The starting design was a helical, 76-residue minibinder that sat against a largely hydrophobic face of its target, V-type ATP synthase subunit F from Actinomycetota. All structures and binding effects described here came from computation rather than measurement.

Target sequence: MTAPARAAVVGDATSVAGFRPLGFAVFPVERPADARALWERLAGGEFAVVFVTEPVYDAVAELVAGVADRPVPAVTVIPGVGSPGGVGEAKLSAAIERALGTKVLIREDA

Starting design: SPPTLVEIFRLFAERFEIPTSEESDRLLREREARLTPPKRREVARLSQRVARLIAGGASDEEVSDAMGRLFAALRQ

Computed backbone of the complex, before any changes:
Amino acid sequence: MTAPARAAVVGDATSVAGFRPLGFAVFPVERPADARALWERLAGGEFAVVFVTEPVYDAVAELVAGVADRPVPAVTVIPGVGSPGGVGEAKLSAAIERALGTKVLIREDA
Amino acid sequence: SPPTLVEIFRLFAERFEIPTSEESDRLLREREARLTPPKRREVARLSQRVARLIAGGASDEEVSDAMGRLFAALRQ
């Protein structure tokens, strides 16, 4: 084995810095759209999972959709640090709504 | 009981072949120790979901989505 599959995280520097000591490959971008230049590498088989911040996801949503049927990478959205508004807030609200639904199930399962 | 952050991350890392270390374990313990009571409850719930998905044979997409929601909760 020359290089096992690994985890990547893409987003603004503040949002992604804490992932490096966890073993993630960290890809800070100054602008969300800069992630497009990284996409061939991110989707090319090096990574089993790719985490993207909401602004990055919005900038590359069609590229994410293009790999949805592949075995790797699994692409997951995370909220950015201090990202309250707009599309980012809508995605965070959707994640919260799923958690609230599973919260009822989790509470009853416990 | 809910798993610790170290336990959950090691399960996730084993599934996705992420290298772990004593440093990652220490950082996760330190983060868990600083959680406020309401955040600790949220993190416990999300951690149990990740553990159940892994044990139940859920897809990589389902597991990584659940882990992403856990990471989101840990960041604030």
């Amino acid at each position: 084995m020359t290089a096992p599959a690994r985890a990547a995280v893409v987003g603004d520097a503040t949002s992604v810095a804490g992932f490096r000591p966890l073993g993630f490959a960290v890809f800070p971008v100054e602008r969300p759209a800069d992630a497009r230049a990284l996409w061939e590498r991110l989707a090319g088989g090096e990574f089993a999972v790719v985490f993207v911040t909401e602004p990055v996801y919005d900038a590359v949503a069609e590229l994410v959709a293009g790999v949805a049927d592949r075995p790797v990478p699994a692409v997951t959205v995370i909220p950015g640090v201090g990202s309250p508004g707009g599309v980012g807030e809508a995605k965070l609200s959707a994640a919260i709504e799923r958690a609230l639904g599973t919260k009822v199930l989790i509470r009853e399962d416990a | 009981s809910p798993p610790t952050l170290v336990e959950i991350f090691r399960l996730f890392a084993e599934r996705f072949e992420i290298p772990t270390s004593e440093e990652s374990d220490r950082l996760l313990r330190e983060r868990e120790a600083r959680l406020t009571p309401p955040k600790r409850r949220e993190v416990a719930r999300l951690s149990q979901r990740v553990a159940r998905l892994i044990a139940g044979g859920a897809s990589d997409e389902e597991v990584s989505d659940a882990m992403g929601r856990l990471f989101a909760a840990l960041r604030q």

The binder's F9, F12 and F71 covered a patch formed by target F19, L22, F24 and F51, with binder F16 and I18 alongside. Helix 2 lay over target P21 and L22, while helix 4 added hydrogen bonds to target T76 and S15.

Trial 1 made S64A/R75M in helix 4. S64 had touched target V49 and hydrogen-bonded to target T76; R75 had bonded to target S15 and leaned on target F19. Computed binding went up, and this became the running best. In a shifted pose, A64 made only faint contacts and M75 lay against target F19 and P79. Methionine may suit those nonpolar neighbours, though neither mutation was tested alone.

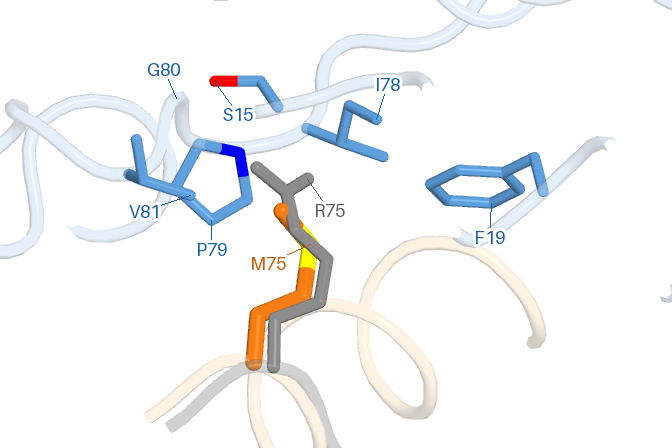
R75M beside target S15, F19 and P79, with the old side chain gray, the new one orange and target residues blue. Each close-up shows one of several predicted models, with close polar atoms joined by dashes; the description keeps to bonds found in a majority of the models.

Trial 2, F16W/I18W, enlarged a helix 1 residue resting on target A48 and V49 and a loop residue touching target A7, G23 and F24. The pair was predicted to be very damaging. W18 added target R6, but W16 lost target V49, and the binder moved, costing F9 and S24 contacts. The larger rings probably did not fit the earlier pose.

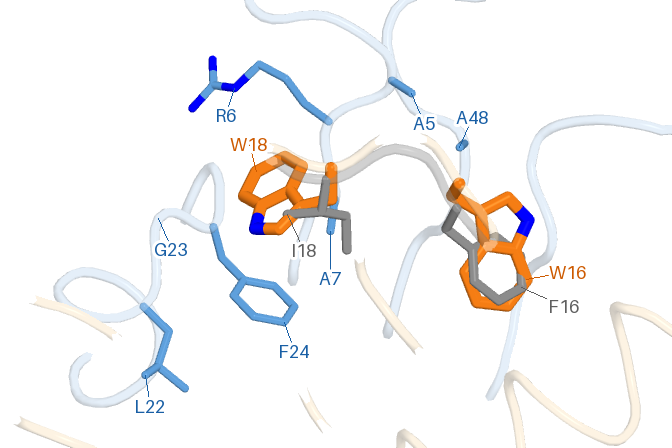
F16W/I18W near target R6, A7, F24 and A48, with the old binder laid onto the new pose.

Trial 3 combined I18P/L27M/F71Y. I18 had met target A7, G23 and F24; L27, target P21; and F71, target F19, F24 and F51. Computed binding fell sharply, and no reliable pose emerged. Proline may have distorted the loop, or the tyrosine hydroxyl may have been unwelcome among aromatic rings.

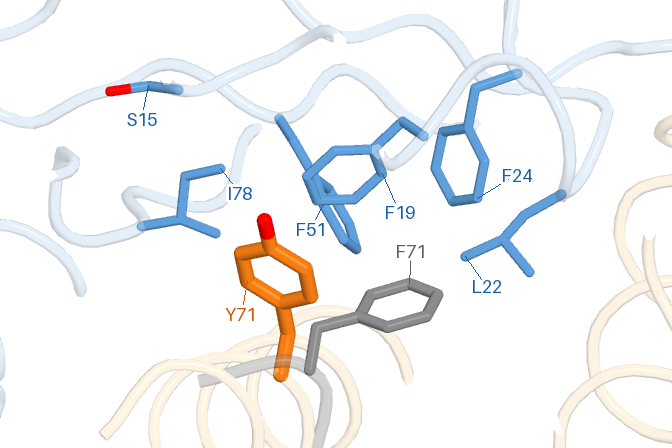
F71Y among target F19, F24 and F51.

In trial 4, S21L/A72Y replaced a loop serine that grazed target P21 and a helix 4 alanine against target P79. The variant was a poorer predicted binder. The pose changed, with L21 on target P21 and G23, and Y72 on target I78, P79 and I106. These added contacts do not explain the decline.

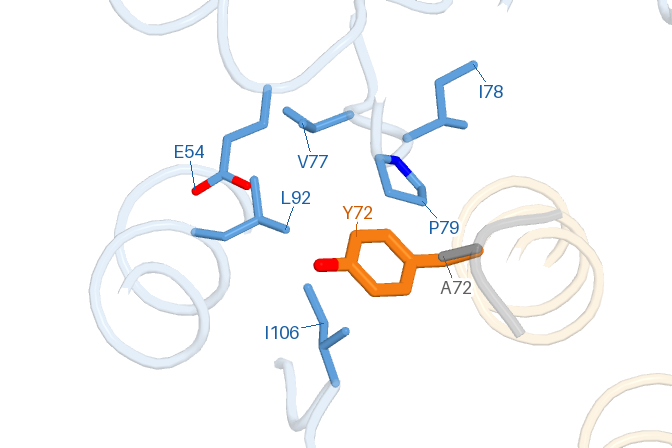
A72Y near target I78, P79 and I106.

Trial 5 introduced E17G/S24V/M75S, where E17 had touched target R6, S24 target L22, and M75 target F19 and P79. Computed binding went far down, leaving the binder's placement uncertain. A floppier loop and the loss of methionine's nonpolar surface are plausible causes.

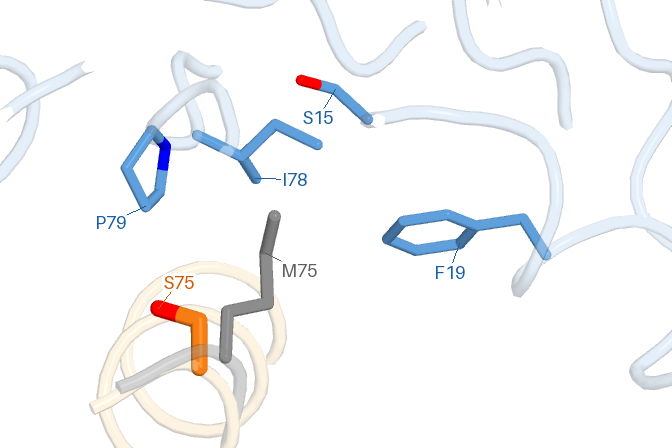
M75S near target F19 and P79, with the variant laid onto the earlier pose.

Trial 6 tested F16W/S24Q/A64Y. F16 had rested on target A48 and V49, S24 on target L22, and A64 lightly on target V49, F51, A74 and T76. This was a much poorer predicted binder, without a dependable pose. Every replacement was larger, which suggests crowding.

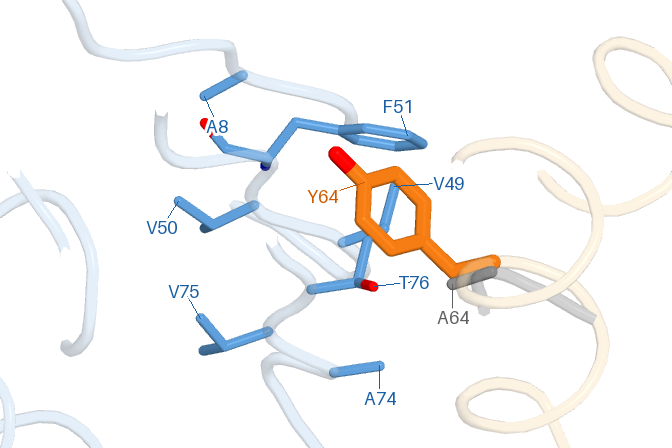
A64Y near target V49, F51 and T76, overlaid on the earlier pose.

Trial 7, F9I/P19S/S21N, changed F9, which lay on target L22 and F24, along with P19 on target A5 and S21 near target P21. Computed binding dropped steeply. The binder shifted; I9 and N21 had no lasting contacts, and S19 only brushed target L22 and G23. Isoleucine probably lacked the phenyl ring's reach, and the loop may have loosened.

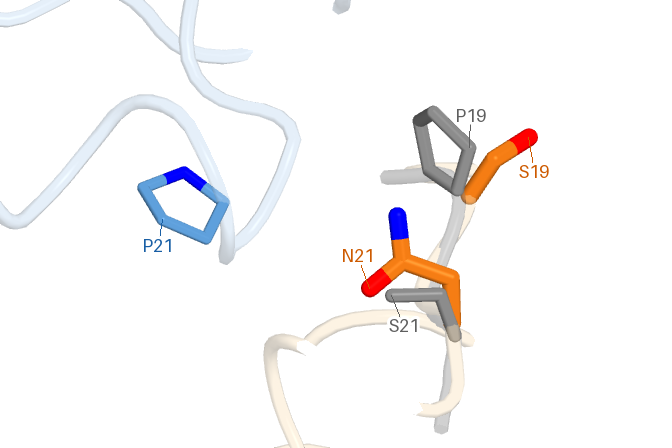
P19S/S21N near target P21, with the old binder laid onto the new pose.

Trial 8 placed D60W/E61V/G68Q in helix 4. D60 and E61 had grazed target A74, and G68 target F51 and I78. The set was predicted to be severely damaging, and no pose could be trusted. Light contact need not mean spare room: glycine may let this helix approach closely.

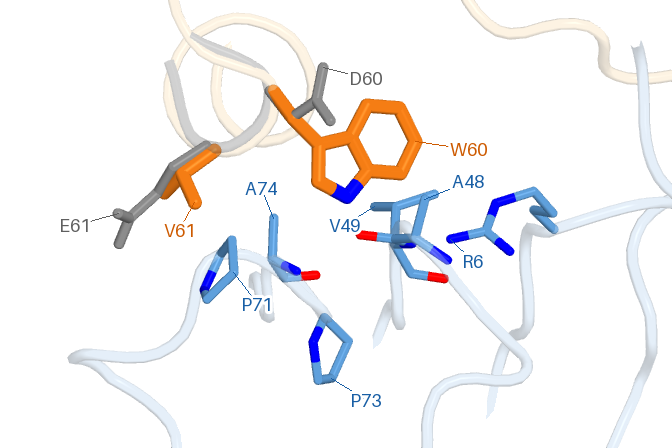
D60W/E61V near target V49, P73 and A74, overlaid on the earlier pose.

Trial 9 made E17L/D65L/A72L, with E17 formerly against target R6, D65 skimming target T76, and A72 on target P79. Computed binding went down greatly. The leucines kept the same partners in a shifted pose, so the contacts offer little explanation, although removing a negative charge beside target R6 may have mattered.

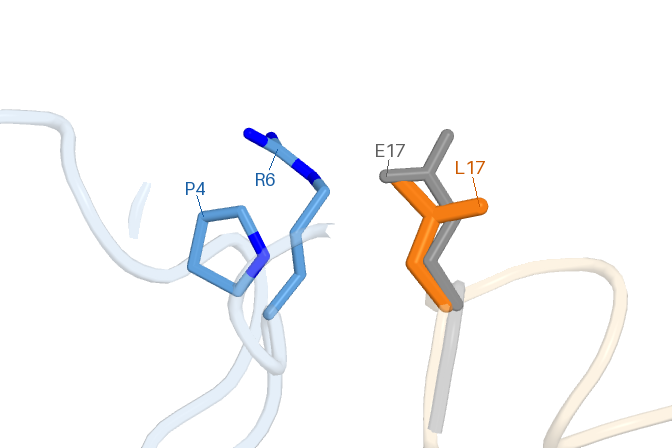
E17L near target P4 and R6, with the old binder laid onto the new pose.

Trial 10 combined R31I/E61Q/A64S. R31 in helix 2 had lacked a steady partner, E61 had grazed target A74, and A64 had brushed target V49, F51, A74 and T76. Computed binding went up greatly, making this the running best. In the adjusted pose, Q61 lay on target A74 and hydrogen-bonded to the backbone of target V75, the restored S64 bonded to target T76, and I31 skimmed target L92 and A95. D65 also gained a backbone hydrogen bond with target T76, E17 a salt bridge with target R6, and L27 contact with target I96. The polar links probably secured helix 4 along the target strand, but no single mutation can take the credit.

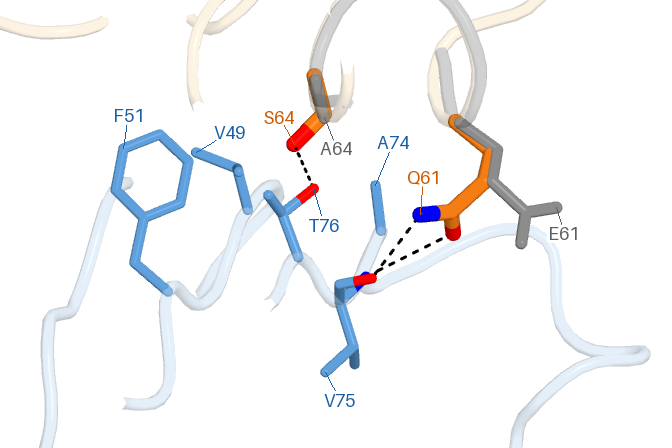
E61Q/A64S beside target A74, V75 and T76, with the old binder laid onto the new pose.

Trial 11, L27F/E30I, altered helix 2, where L27 had touched target P21 and I96, and E30 target A99. The pair was predicted to be tolerated, with little change, and was not carried forward. F27 added target G18 and L22, while I30 drew back from target A99, so gain and loss may have cancelled.

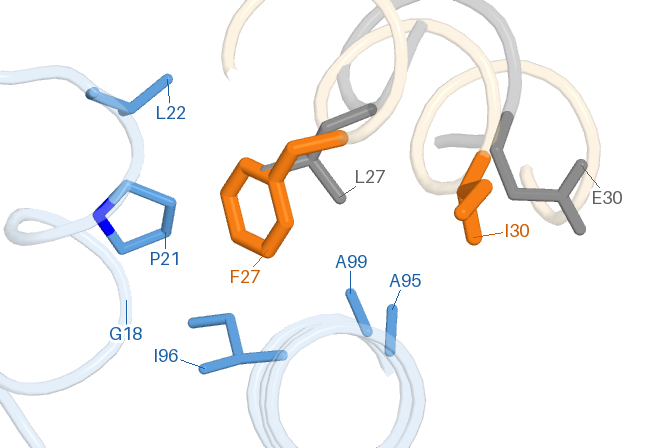
L27F/E30I near target P21, L22, I96 and A99.

Trial 12 introduced E23M/S64M/D65V. E23 had brushed target L100, while S64 and D65 had hydrogen-bonded to target T76. A far poorer predicted binder resulted. M23 met target P21, M64 covered target V49, F51, A74 and T76, and V65 scarcely reached target T76. Binder F16, E17 and I18 also lost contacts. Nonpolar packing apparently could not replace the hydrogen bonds.

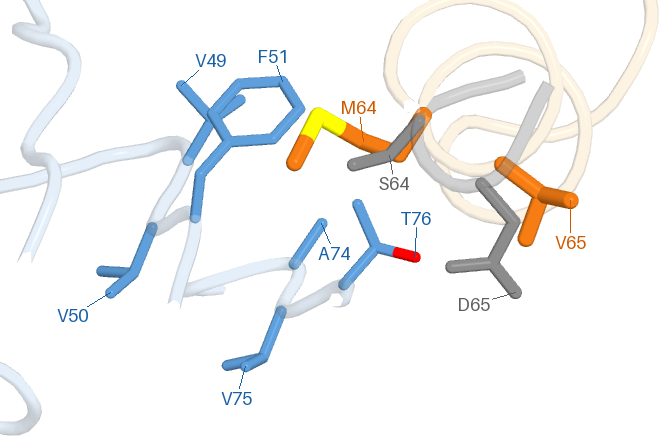
S64M/D65V beside target V49, F51 and T76.

In trial 13, F12L/I18E changed F12, which sat on target F51, and I18, against target A7, G23 and F24. Computed binding fell heavily, with no convincing pose. Losing an aromatic contact and putting a charge in nonpolar surroundings could both have contributed.

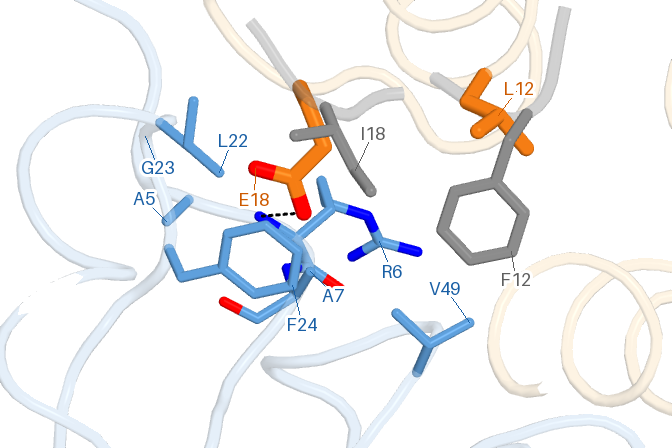
F12L/I18E near target A7, F24 and V49.

Trial 14 tested L27D/G68N/M75R. L27 had lain on target P21 and I96, G68 lightly on target F51, T76 and I78, and M75 on target F19, P79 and L92. The combination was predicted to be highly damaging, and its pose was unresolved. Charges at hydrophobic contacts, or added bulk at binder position 68, may have been responsible.

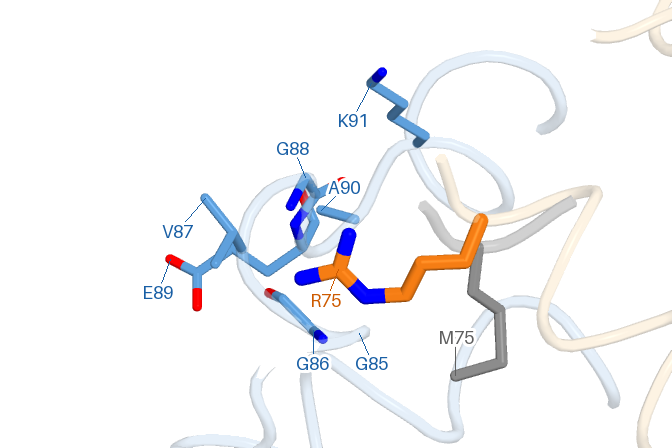
M75R near target G88, E89 and K91, overlaid on the earlier pose.

Trial 15, F16N/S64G, removed the ring on target A48 and V49 and the serine bonded to target T76. Computed binding went down markedly. N16 only grazed target A48. G64 made a backbone hydrogen bond with target T76, but D65 lost its own, and E17 lost its salt bridge. Both regions seem to have loosened.

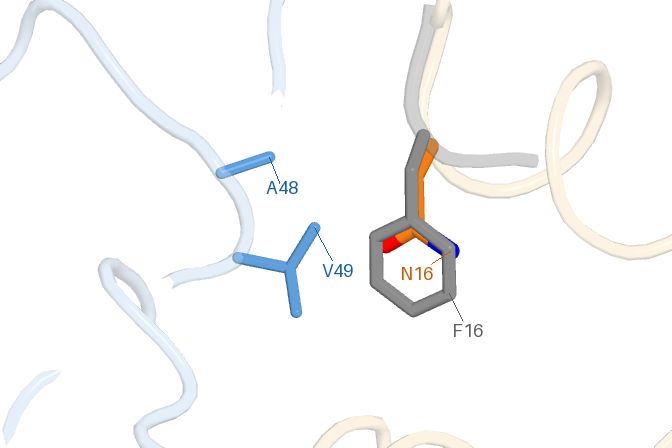
F16N beside target A48 and V49.

Trial 16 made R34W/S64T/G68E. R34 had pressed against the like-charged target R98, S64 had bonded to target T76, and G68 had skimmed target F51, T76 and I78. The variant was a much poorer predicted binder. W34 lay on target R98 and A99, T64 met target A74 and T76 without the hydrogen bond, and E68 touched target T76, V77 and I78. Added bulk may have disturbed the fit, since F12 and F16 lost contacts and D65 its backbone bond.

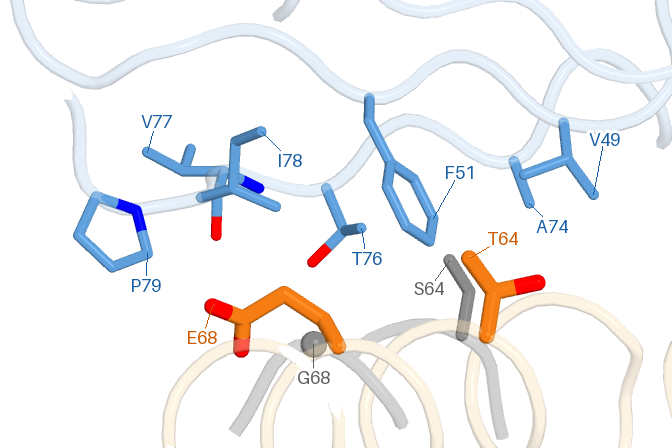
S64T/G68E beside target A74, T76, V77 and I78.

Trial 17 combined Q61E/S64A/L74A. Q61 and S64 had hydrogen-bonded to target V75 and T76 respectively, while L74 had no consistent target contact. Computed binding dropped sharply. In a shifted pose, E61 still touched target A74, but both bonds vanished, as did D65's backbone bond and E17's salt bridge. Neither charged glutamate nor alanine offers a side-chain hydrogen-bond donor, a likely cause, though L74A may also have weakened the binder's core.

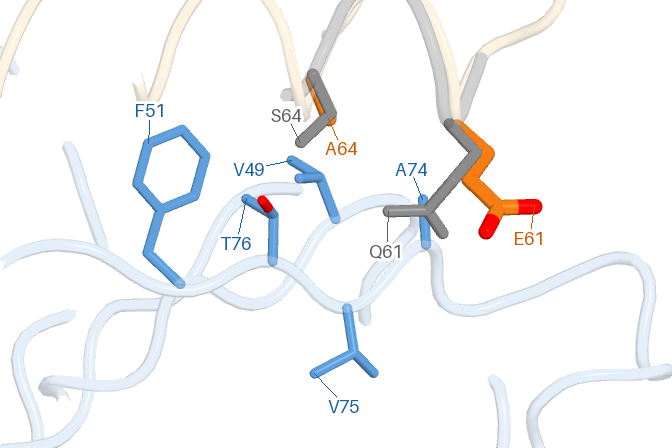
Q61E/S64A beside target A74, V75 and T76.

The best design overall came from trial 10. It differed from the start by R31I/E61Q/R75M and was a far better predicted binder.

Final design: SPPTLVEIFRLFAERFEIPTSEESDRLLREIEARLTPPKRREVARLSQRVARLIAGGASDQEVSDAMGRLFAALMQ

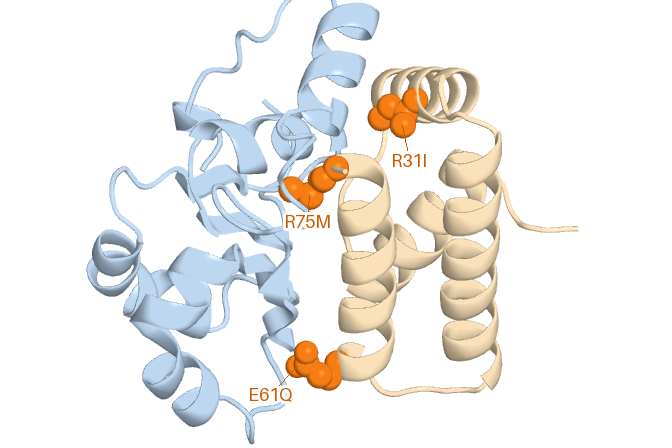
The final complex, with the target pale blue, the binder pale orange and R31I/E61Q/R75M as orange spheres.

For this target, the predictions favored a hydrophobic centre with a closely fitted polar edge. On the binder, that meant phenylalanines at 9, 12, 16 and 71, isoleucine at 18, and nonpolar side chains at 27, 28 and 75. Along target A74 to T76, they favored hydrogen bonding by binder Q61, S64 and D65, complemented by an acidic binder residue 17 beside target R6. Because mutations came in groups, individual cautions are inferences, but the predictions argued against enlarging binder positions 16, 18, 64, 68 or 72, trimming the helix 1 rings, putting charge on hydrophobic contacts, or trading the strand's hydrogen bonds for extra packing.